Minibinder design against bacterial phosphoglycerate mutase (2,3-diphosphoglycerate-dependent)

Target sequence: MGRLVLIRHGESEGNRDRVFTHTPEVPLTEAGRAQVRRAAEWIAARYRPLGIVSSPFLRARQTATVLAEWLALAVRVEEDLREQSYGELAGQPYAALRDASDYDPERYWLWRPPGGETLVEVAARAGPALDRVAAGARGNDDVVVSHGGVMMALWWHVTGEWRMGRVARNAGLVVVEHEAGGYRGATFIEDV

Starting binder sequence: MLSKKIEETEEKLEDGKVTFEDLQKAVALYFDNEEELKKDKELVEEFKRIYKKYLELRPEDMFN

Here is the predicted structure of the unmutated complex.
Amino acid sequence: MGRLVLIRHGESEGNRDRVFTHTPEVPLTEAGRAQVRRAAEWIAARYRPLGIVSSPFLRARQTATVLAEWLALAVRVEEDLREQSYGELAGQPYAALRDASDYDPERYWLWRPPGGETLVEVAARAGPALDRVAAGARGNDDVVVSHGGVMMALWWHVTGEWRMGRVARNAGLVVVEHEAGGYRGATFIEDV
Amino acid sequence: MLSKKIEETEEKLEDGKVTFEDLQKAVALYFDNEEELKKDKELVEEFKRIYKKYLELRPEDMFN
Repeated sequence: MGRLVLIRHGESEGNRDRVFTHTPEVPLTEAGRAQVRRAAEWIAARYRPLGIVSSPFLRARQTATVLAEWLALAVRVEEDLREQSYGELAGQPYAALRDASDYDPERYWLWRPPGGETLVEVAARAGPALDRVAAGARGNDDVVVSHGGVMMALWWHVTGEWRMGRVARNAGLVVVEHEAGGYRGATFIEDV
Repeated sequence: MLSKKIEETEEKLEDGKVTFEDLQKAVALYFDNEEELKKDKELVEEFKRIYKKYLELRPEDMFN
């Protein structure tokens, strides 16, 4: 039985500034890099991953680079792990969500930012991407670097349930157990 | 009783007296004991209100 160690990228400038990120080129902060180094140390103590798969976005690739340096692993990119598109909200402060009359936190997966994606649509692309990663791992451990929205969508893909909006903090982890024939479960890691 | 902390936090939330630490502790307690606590439907509804307020104060946990 192998483990896919899903990690949310470290703090980015968008998280720090409390804005919906507007481009794939928003970088990690120095605090974000420090978060990732702690997560790398935690992972190295507990798992033996053979590779790292990353979202194409800069903040995820930078997270993967820090992990790769610590774990001595190669990184490859999986395009379908890119974050939820926020459409017209991109670049706006998170506070703009208060003016979005159709946002319902109890059904957060159904919310569509104007011109963007729902989390259901994210799951439709990221779920099969995770399946490819699991198959390519061949029963070994791998690290998967993605984003807050993607990790919620992947939780649903693995478990069949949308949680009440709980996500890993920046550089936080979800460990997915997999084997031939499918996933066996997912564990949210409280402290890294 | 595990549910008492959730109930007290929700009462503070309704009274406008809740602190972020109150919310944070209630959220941690609920998820640490979710299998037991989710059996009480009224408690789940109280927790949803707590969690909604917690996320309003921590939007960086939901997005990006």

The structures and binding effects described here are computed predictions, and none has been measured.

Design 1. F47→W + L57→I ranks worse than the starting binder. In the start, binder F47 rests against target M164 and binder L57 only grazes target R18, both from helix 3. The variant has no reliable pose, so its contacts are unknown. A larger ring or a β-branched side chain could disturb the helix's fit, but the two effects cannot be separated.

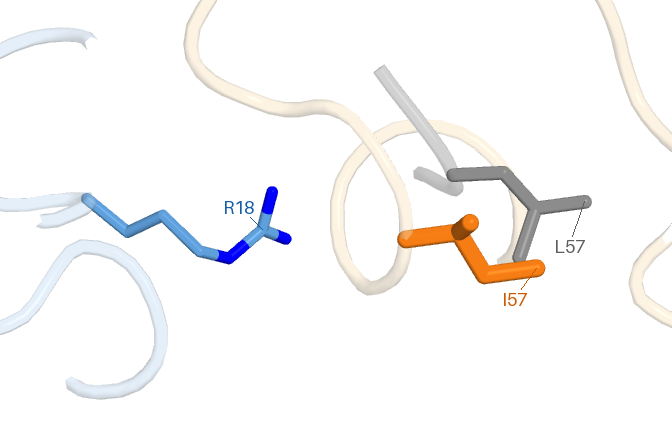
L57→I is shown near target R18, with the old side chain gray, the new one orange and target residues blue. Throughout, dashed lines are the polar contacts of just the one model drawn; only those that persist from model to model count as bonds in the text.

Design 2. Y51→I + N64→I is predicted to diminish binding. Binder Y51 originally lies against target M164. N64, the binder's last residue, hydrogen-bonds through its backbone to target R8, E83, Y86 and G148, and also bonds to target V19, T21 and Y94. Isoleucine has no side-chain amide to offer this polar pocket, which may matter, although the variant cannot be placed with confidence and either mutation could contribute.

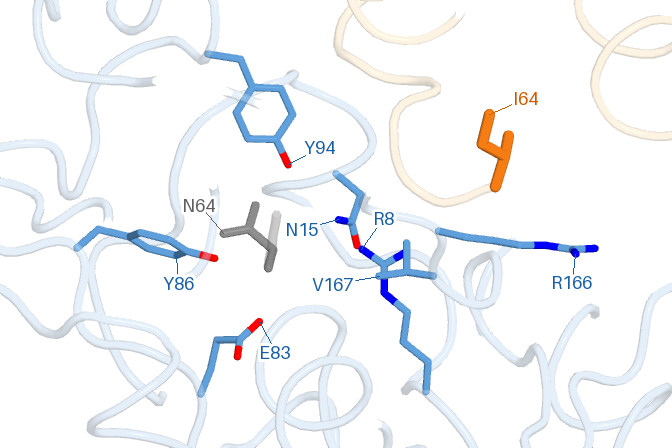
N64→I is laid onto the earlier pose, with target R8, N15, E83, Y86 and Y94 among the residues drawn.

Design 3. D32→N is computed to be unfavorable. Binder D32, on helix 2, has no consistent target contact in the start, and the variant gives no dependable pose, so contacts do not explain the result. Losing a negative charge may be costly beside an arginine-rich stretch of the target.

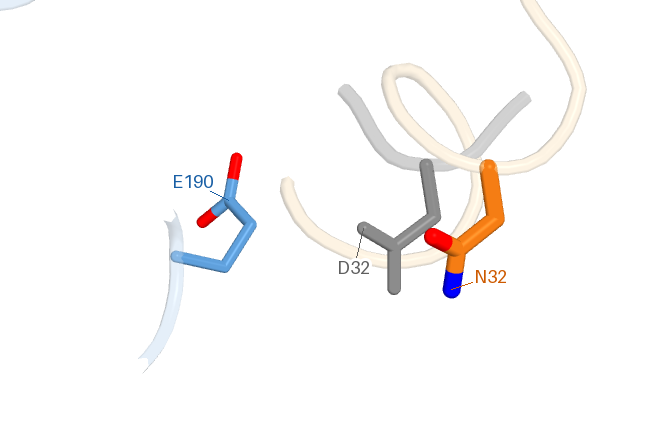
D32→N is laid onto the earlier pose, with target E190 drawn.

Design 4. E21→D + R58→I ranks better and becomes the running best. Neither original residue holds a steady contact. Binder I58, on helix 3, now packs against target M164 and V167, while binder D21, on helix 2, sits near the like charge of target E190. Binder Q24 and Y54 also gain contacts along the target's M164–V167 loop. A hydrophobic side chain meeting a hydrophobic patch is a plausible source of the gain, though neither mutation is tested alone.

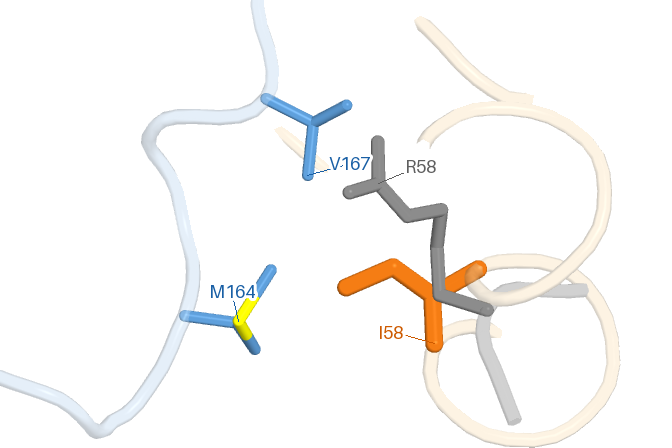
R58→I is shown with target M164 and V167, the old binder laid onto the new pose.

Design 5. With D61→H + M62→R, the binder is predicted to bind far better, and both mutations are carried forward. At the end of helix 3, position 61 keeps its backbone hydrogen bond to target R8. Binder M62 lay against target Y108 and M152, whereas R62 packs against target L119 and M152, hydrogen-bonds to target Q84 and adds a backbone bond to target R8. Arginine's long stem and polar tip seem suited to this mixed pocket, although removing the charge of binder D61 may also help. Binder Q24 and Y54 gain hydrogen bonds to the target backbone, and binder L55 reaches target Y108.

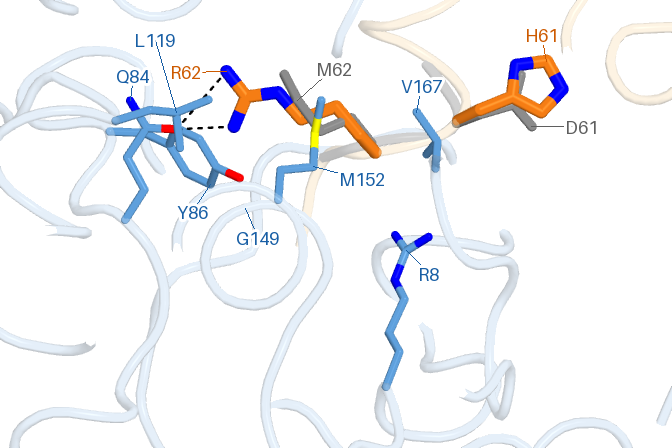
D61→H + M62→R is shown with target R8, Q84, Y86, L119, G149, M152 and V167.

Design 6. D32→E + L55→Y is expected to give a weaker binder than the running best. Binder D32 now forms a salt bridge with target R166, and glutamate preserves it. On helix 3, Y55 keeps the leucine's contacts with target P105, E106 and Y108, adding packing and a hydrogen bond at target R163. However, binder Q24 and V27 lose contact with target G165, and Q24 loses its bond to the backbone of target R166. The larger residues may gain local contacts at the cost of shifting helix 2.

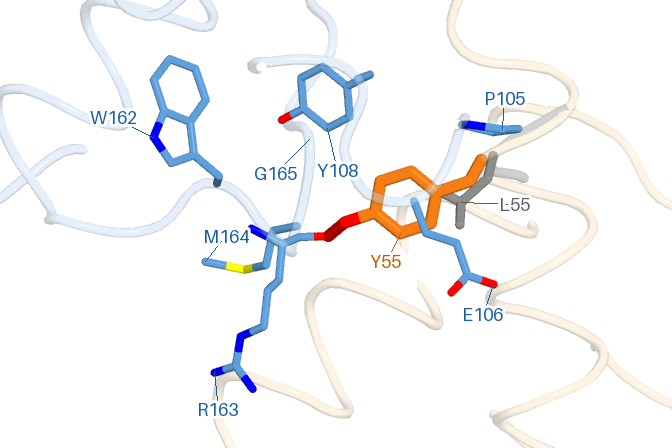
L55→Y is shown with target P105, E106, Y108 and the W162–G165 stretch.

Design 7. Q24→L + F63→L ranks far worse. Binder Q24 hydrogen-bonds to the backbone of target R166 and V167, which a leucine side chain cannot do. In the binder's tail, F63 sits among target F20, Y86, Y94, L97 and W111, a largely aromatic pocket that leucine would probably fill less well. Either loss could matter, and the variant has no trustworthy pose.

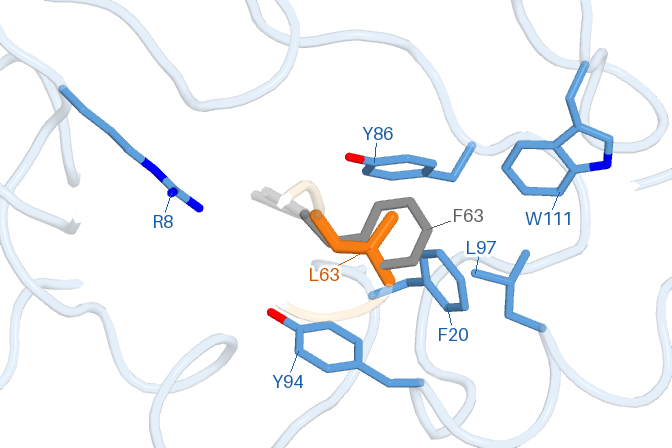
F63→L is shown with target R8, F20, Y86, Y94, L97 and W111.

Design 8. Y54→I + N64→H is computed to be strongly unfavorable. Binder Y54, on helix 3, covers target M164 and G165 and hydrogen-bonds to the M164 backbone, while binder N64 holds its polar network around target R8, T21 and E83. No convincing pose emerges. Isoleucine lacks tyrosine's reach and hydroxyl, and histidine may be too bulky for the terminal pocket. As in design 2, the second mutation leaves the cost of replacing N64 uncertain.

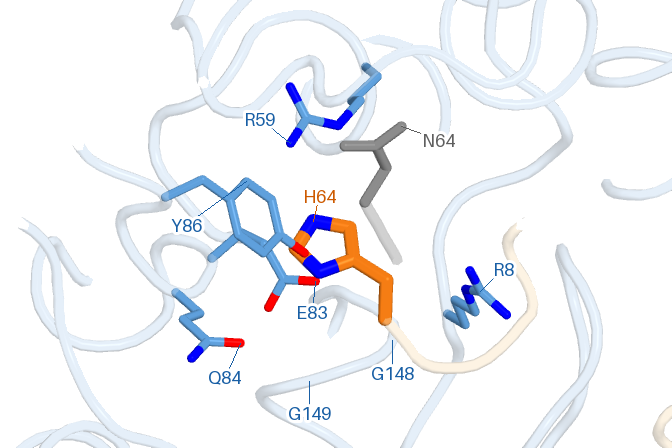
N64→H is laid onto the earlier pose, with target R8, R59, E83, Q84, Y86, G148 and G149.

Design 9. D21→Q + R62→D is predicted to diminish binding sharply. In the running best, binder D21 forms a salt bridge with target R169, and binder R62 reaches target Q84, L119 and M152. Glutamine removes the charge needed for the bridge, and aspartate is probably too short and polar to replace arginine's stem. The variant's pose is unresolved, so these explanations rest on the old contacts.

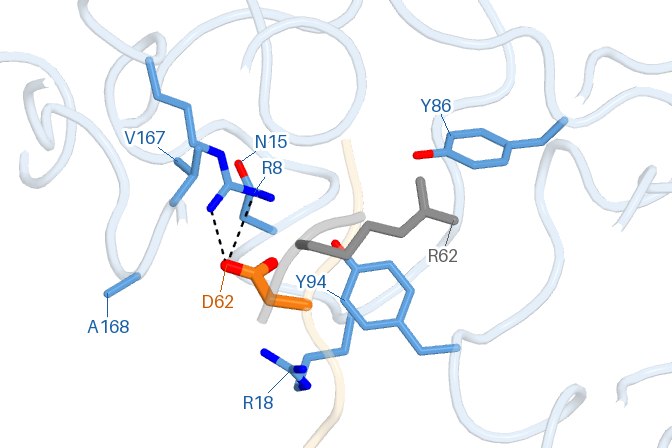
R62→D is shown with target R8, N15, R18, Y86, Y94, V167 and A168.

Design 10. A28→V ranks about the same, and the running best keeps alanine. This helix 2 position trades contact with target G165 for packing against target M164 and R166. Binder F31, Y51 and I58 gain contacts, but binder Q24 and V27 leave target G165 and the salt bridge from binder D32 to target R166 disappears. The gains and losses appear to cancel.

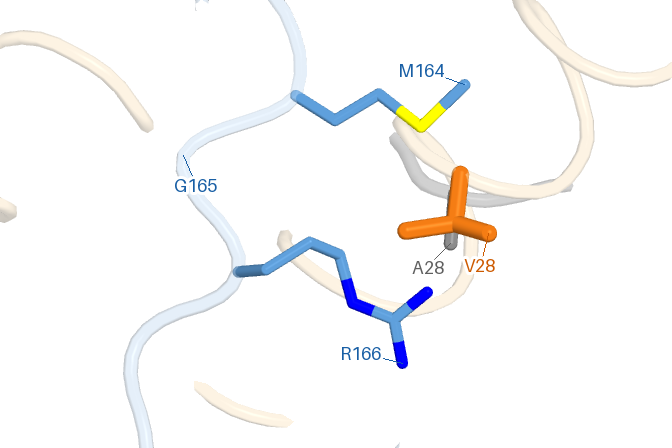
A28→V is shown with target M164, G165 and R166.

Design 11. Y54→Q + P59→N is predicted to bind far worse. Binder Q54 hydrogen-bonds to the backbone of target M164 and G165 but loses the ring's packing against them. Binder N59 keeps proline's contacts with target L97 and Y103 and adds a hydrogen bond to Y103. Binder Q24 and A28 lose some of their hold on target G165 and R166. The extra hydrogen bonds may be poor compensation for the aromatic surface, or for proline's rigidity near the tail.

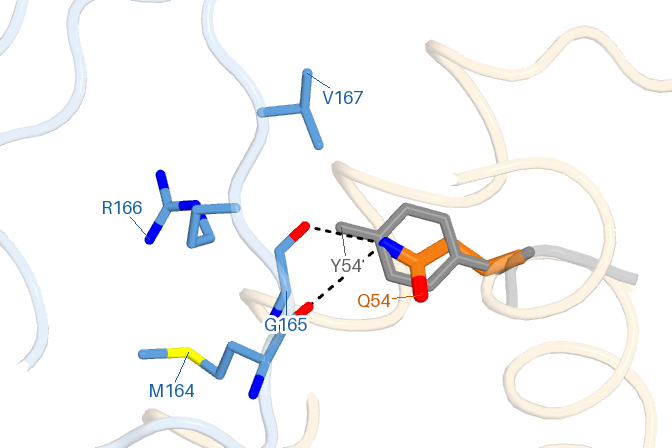
Y54→Q is shown with target M164, G165, R166 and V167.

Design 12. V27→Y + R62→Y ranks far worse. On helix 2, Y27 exchanges valine's contact with target G165 for contacts with target R163 and M164. Binder Y62 retains arginine's partners, including target Q84, and adds target G148 and G149, so its contacts alone do not explain the drop. The lost positive charge may matter, or the rings may displace helix 2, since binder Q24, A28 and F31 each lose a contact.

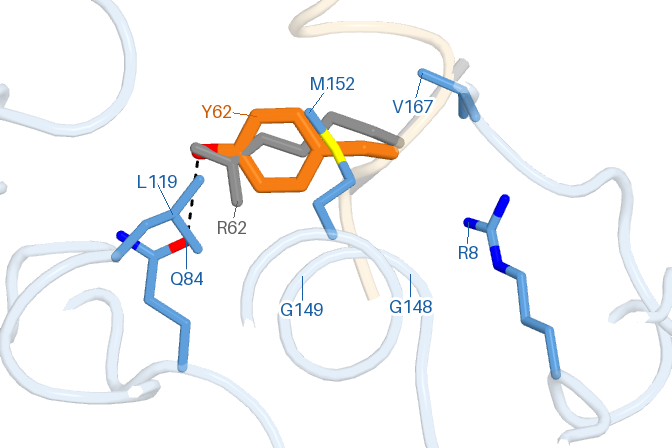
R62→Y is shown with target R8, Q84, L119, G148, G149, M152 and V167.

Design 13. L55→A + R62→H is expected to make a much weaker binder. Binder A55 still touches target P105 and E106 but no longer reaches Y108. Binder H62 keeps target R8 and M152 and gains G148 and G149, while losing Q84 and L119. Binder Q24 and V27 again slip off target G165. Both replacements are shorter and may leave their sites underfilled.

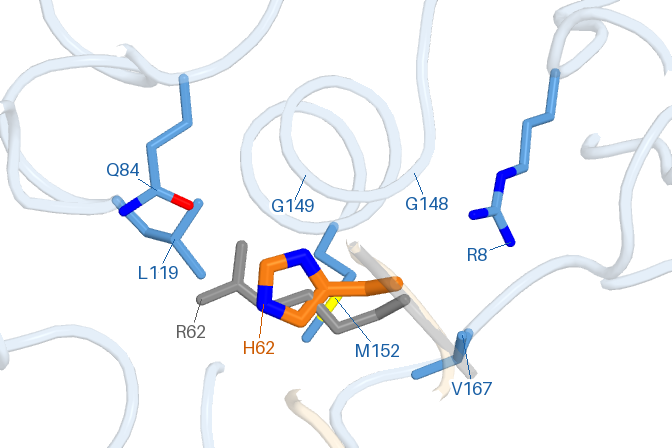
R62→H is shown with target R8, Q84, L119, G148, G149, M152 and V167.

Design 14. Y51→I, this time alone, is computed to be unfavorable. Both side chains only brush target R163, so the effect seems indirect. Binder F31 and I58 gain packing, but binder Q24 and V27 lose target G165, and Q24 loses its bond to target R166. The tyrosine may help hold the binder's helices in position against this loop.

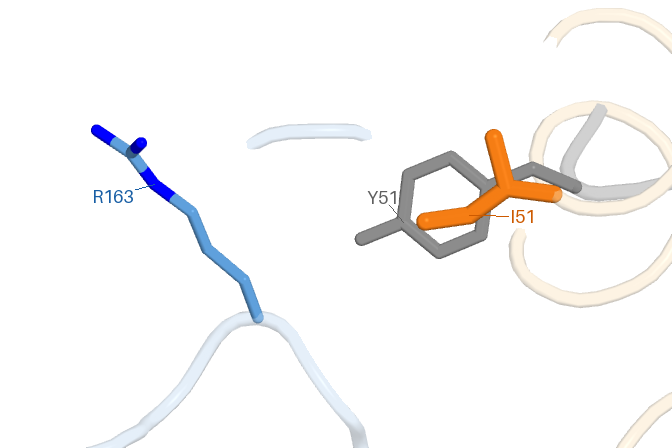
Y51→I is shown with target R163.

Design 15. I58→M is predicted to boost binding and joins the running best. In the preceding best, binder I58 packs only against target Y108, whereas M58 spans target Y108, M152 and V167. A flexible, unbranched side chain probably fits this hydrophobic hollow more fully. Binder K25 also gains a salt bridge with target E190 and binder A28 reaches target R166, although binder Y54 lets go of target M164.

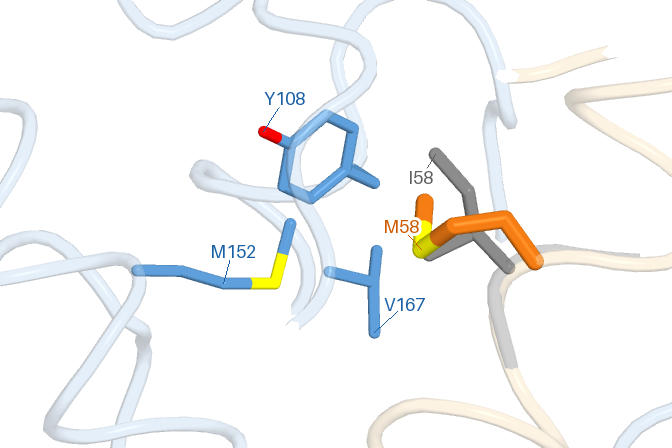
I58→M is shown with target Y108, M152 and V167.

Design 16. M58→W ranks far worse. Tryptophan keeps methionine's three partners and adds target M164. Elsewhere, despite some new packing, binder F20 leaves target V167, binder V27 leaves target G165, and binder K25 loses its salt bridge to target E190. The rigid indole is probably too large for the hollow and pushes helix 2 out of place.

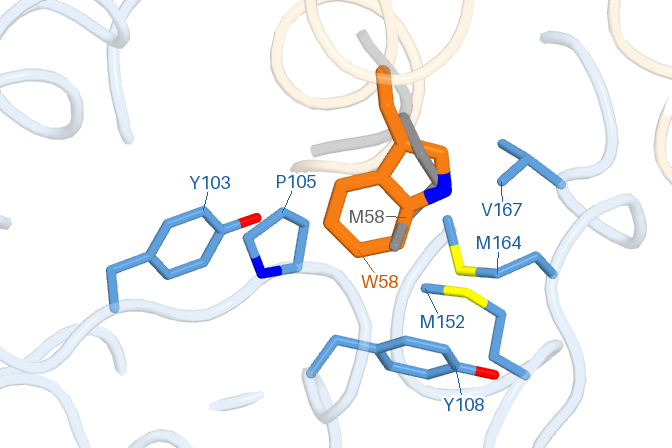
M58→W is shown with target Y103, P105, Y108, M152, M164 and V167.

Design 17. The binder with F20→L is predicted to bind worse. Its F20, on helix 2, rests against target V167, and leucine makes no lasting target contact. Binder R62 picks up contact with V167, but this apparently does not make up for the ring's reach.

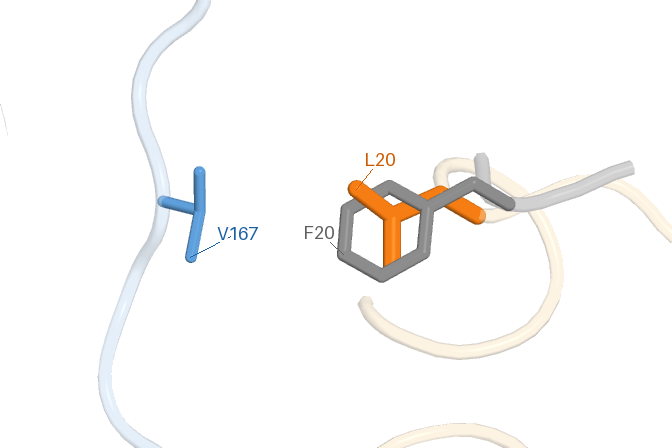
F20→L in the binder is shown with target V167.

Design 18. D32→W is expected to weaken binding. The salt bridge to target R166 gives way to packing against target M164. Binder V27 and F31 also meet M164, while binder Q24 and V27 lose target G165 and binder K25 loses target E190. Together with design 3, this suggests that a negative charge serves position 32 better than a neutral side chain.

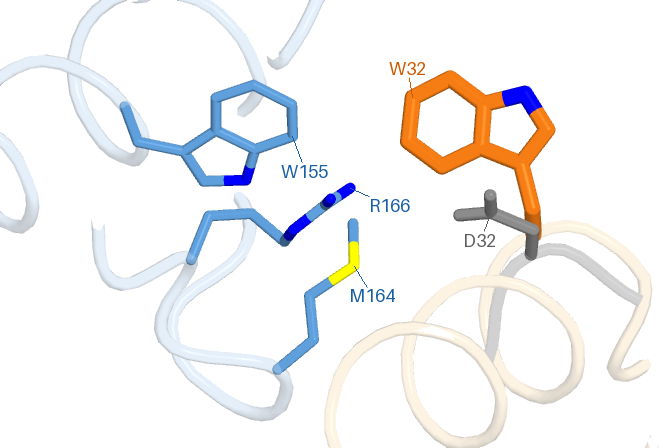
D32→W is shown with target W155, M164 and R166.

The best overall is design 15, which carries E21→D + R58→M + D61→H + M62→R relative to the start. It ranks far better than the starting binder, and its interface is predicted with confidence.

Final binder sequence: MLSKKIEETEEKLEDGKVTFDDLQKAVALYFDNEEELKKDKELVEEFKRIYKKYLELMPEHRFN

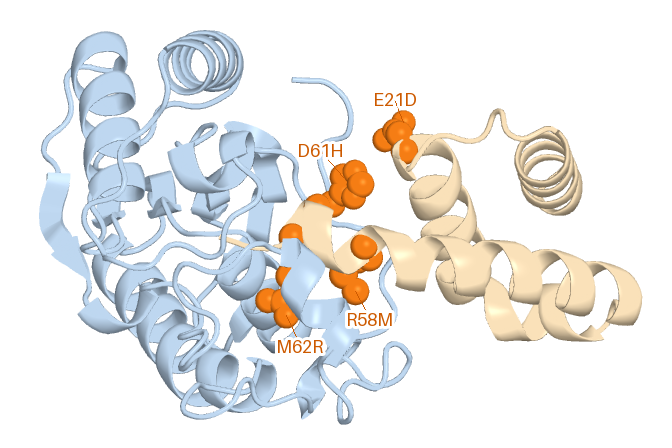
The final complex is shown with the target pale blue, the binder pale orange and the side chains that differ from the start as orange spheres.

The predictions favor a binder whose C-terminal end enters the target's pocket around R8, with its backbone available for hydrogen bonds. Alongside H61, they favor a long, positively charged R62 reaching target Q84, L119 and M152, an aromatic F63 among target F20, Y86, Y94 and L97, and a small polar N64. These preferences come from paired mutations, so each is tentative. The evidence is more direct at binder position 58, where flexible, hydrophobic methionine is preferred over isoleucine and tryptophan against target Y108, M152 and V167.

Along the target's R163–R169 loop, the predictions favor aromatic residues at binder positions 20, 51 and probably 54, a hydrogen-bonding Q24, and compact side chains at 27 and 28. Acidic binder residues at 21, 32 and 34 pair with target R169, R166 and R163, and binder K25 pairs with target E190. Changes to avoid include neutralizing position 32, shortening position 62, removing those aromatic rings and adding bulk at 58 or elsewhere that unseats helix 2, even when the larger residue gains contacts of its own.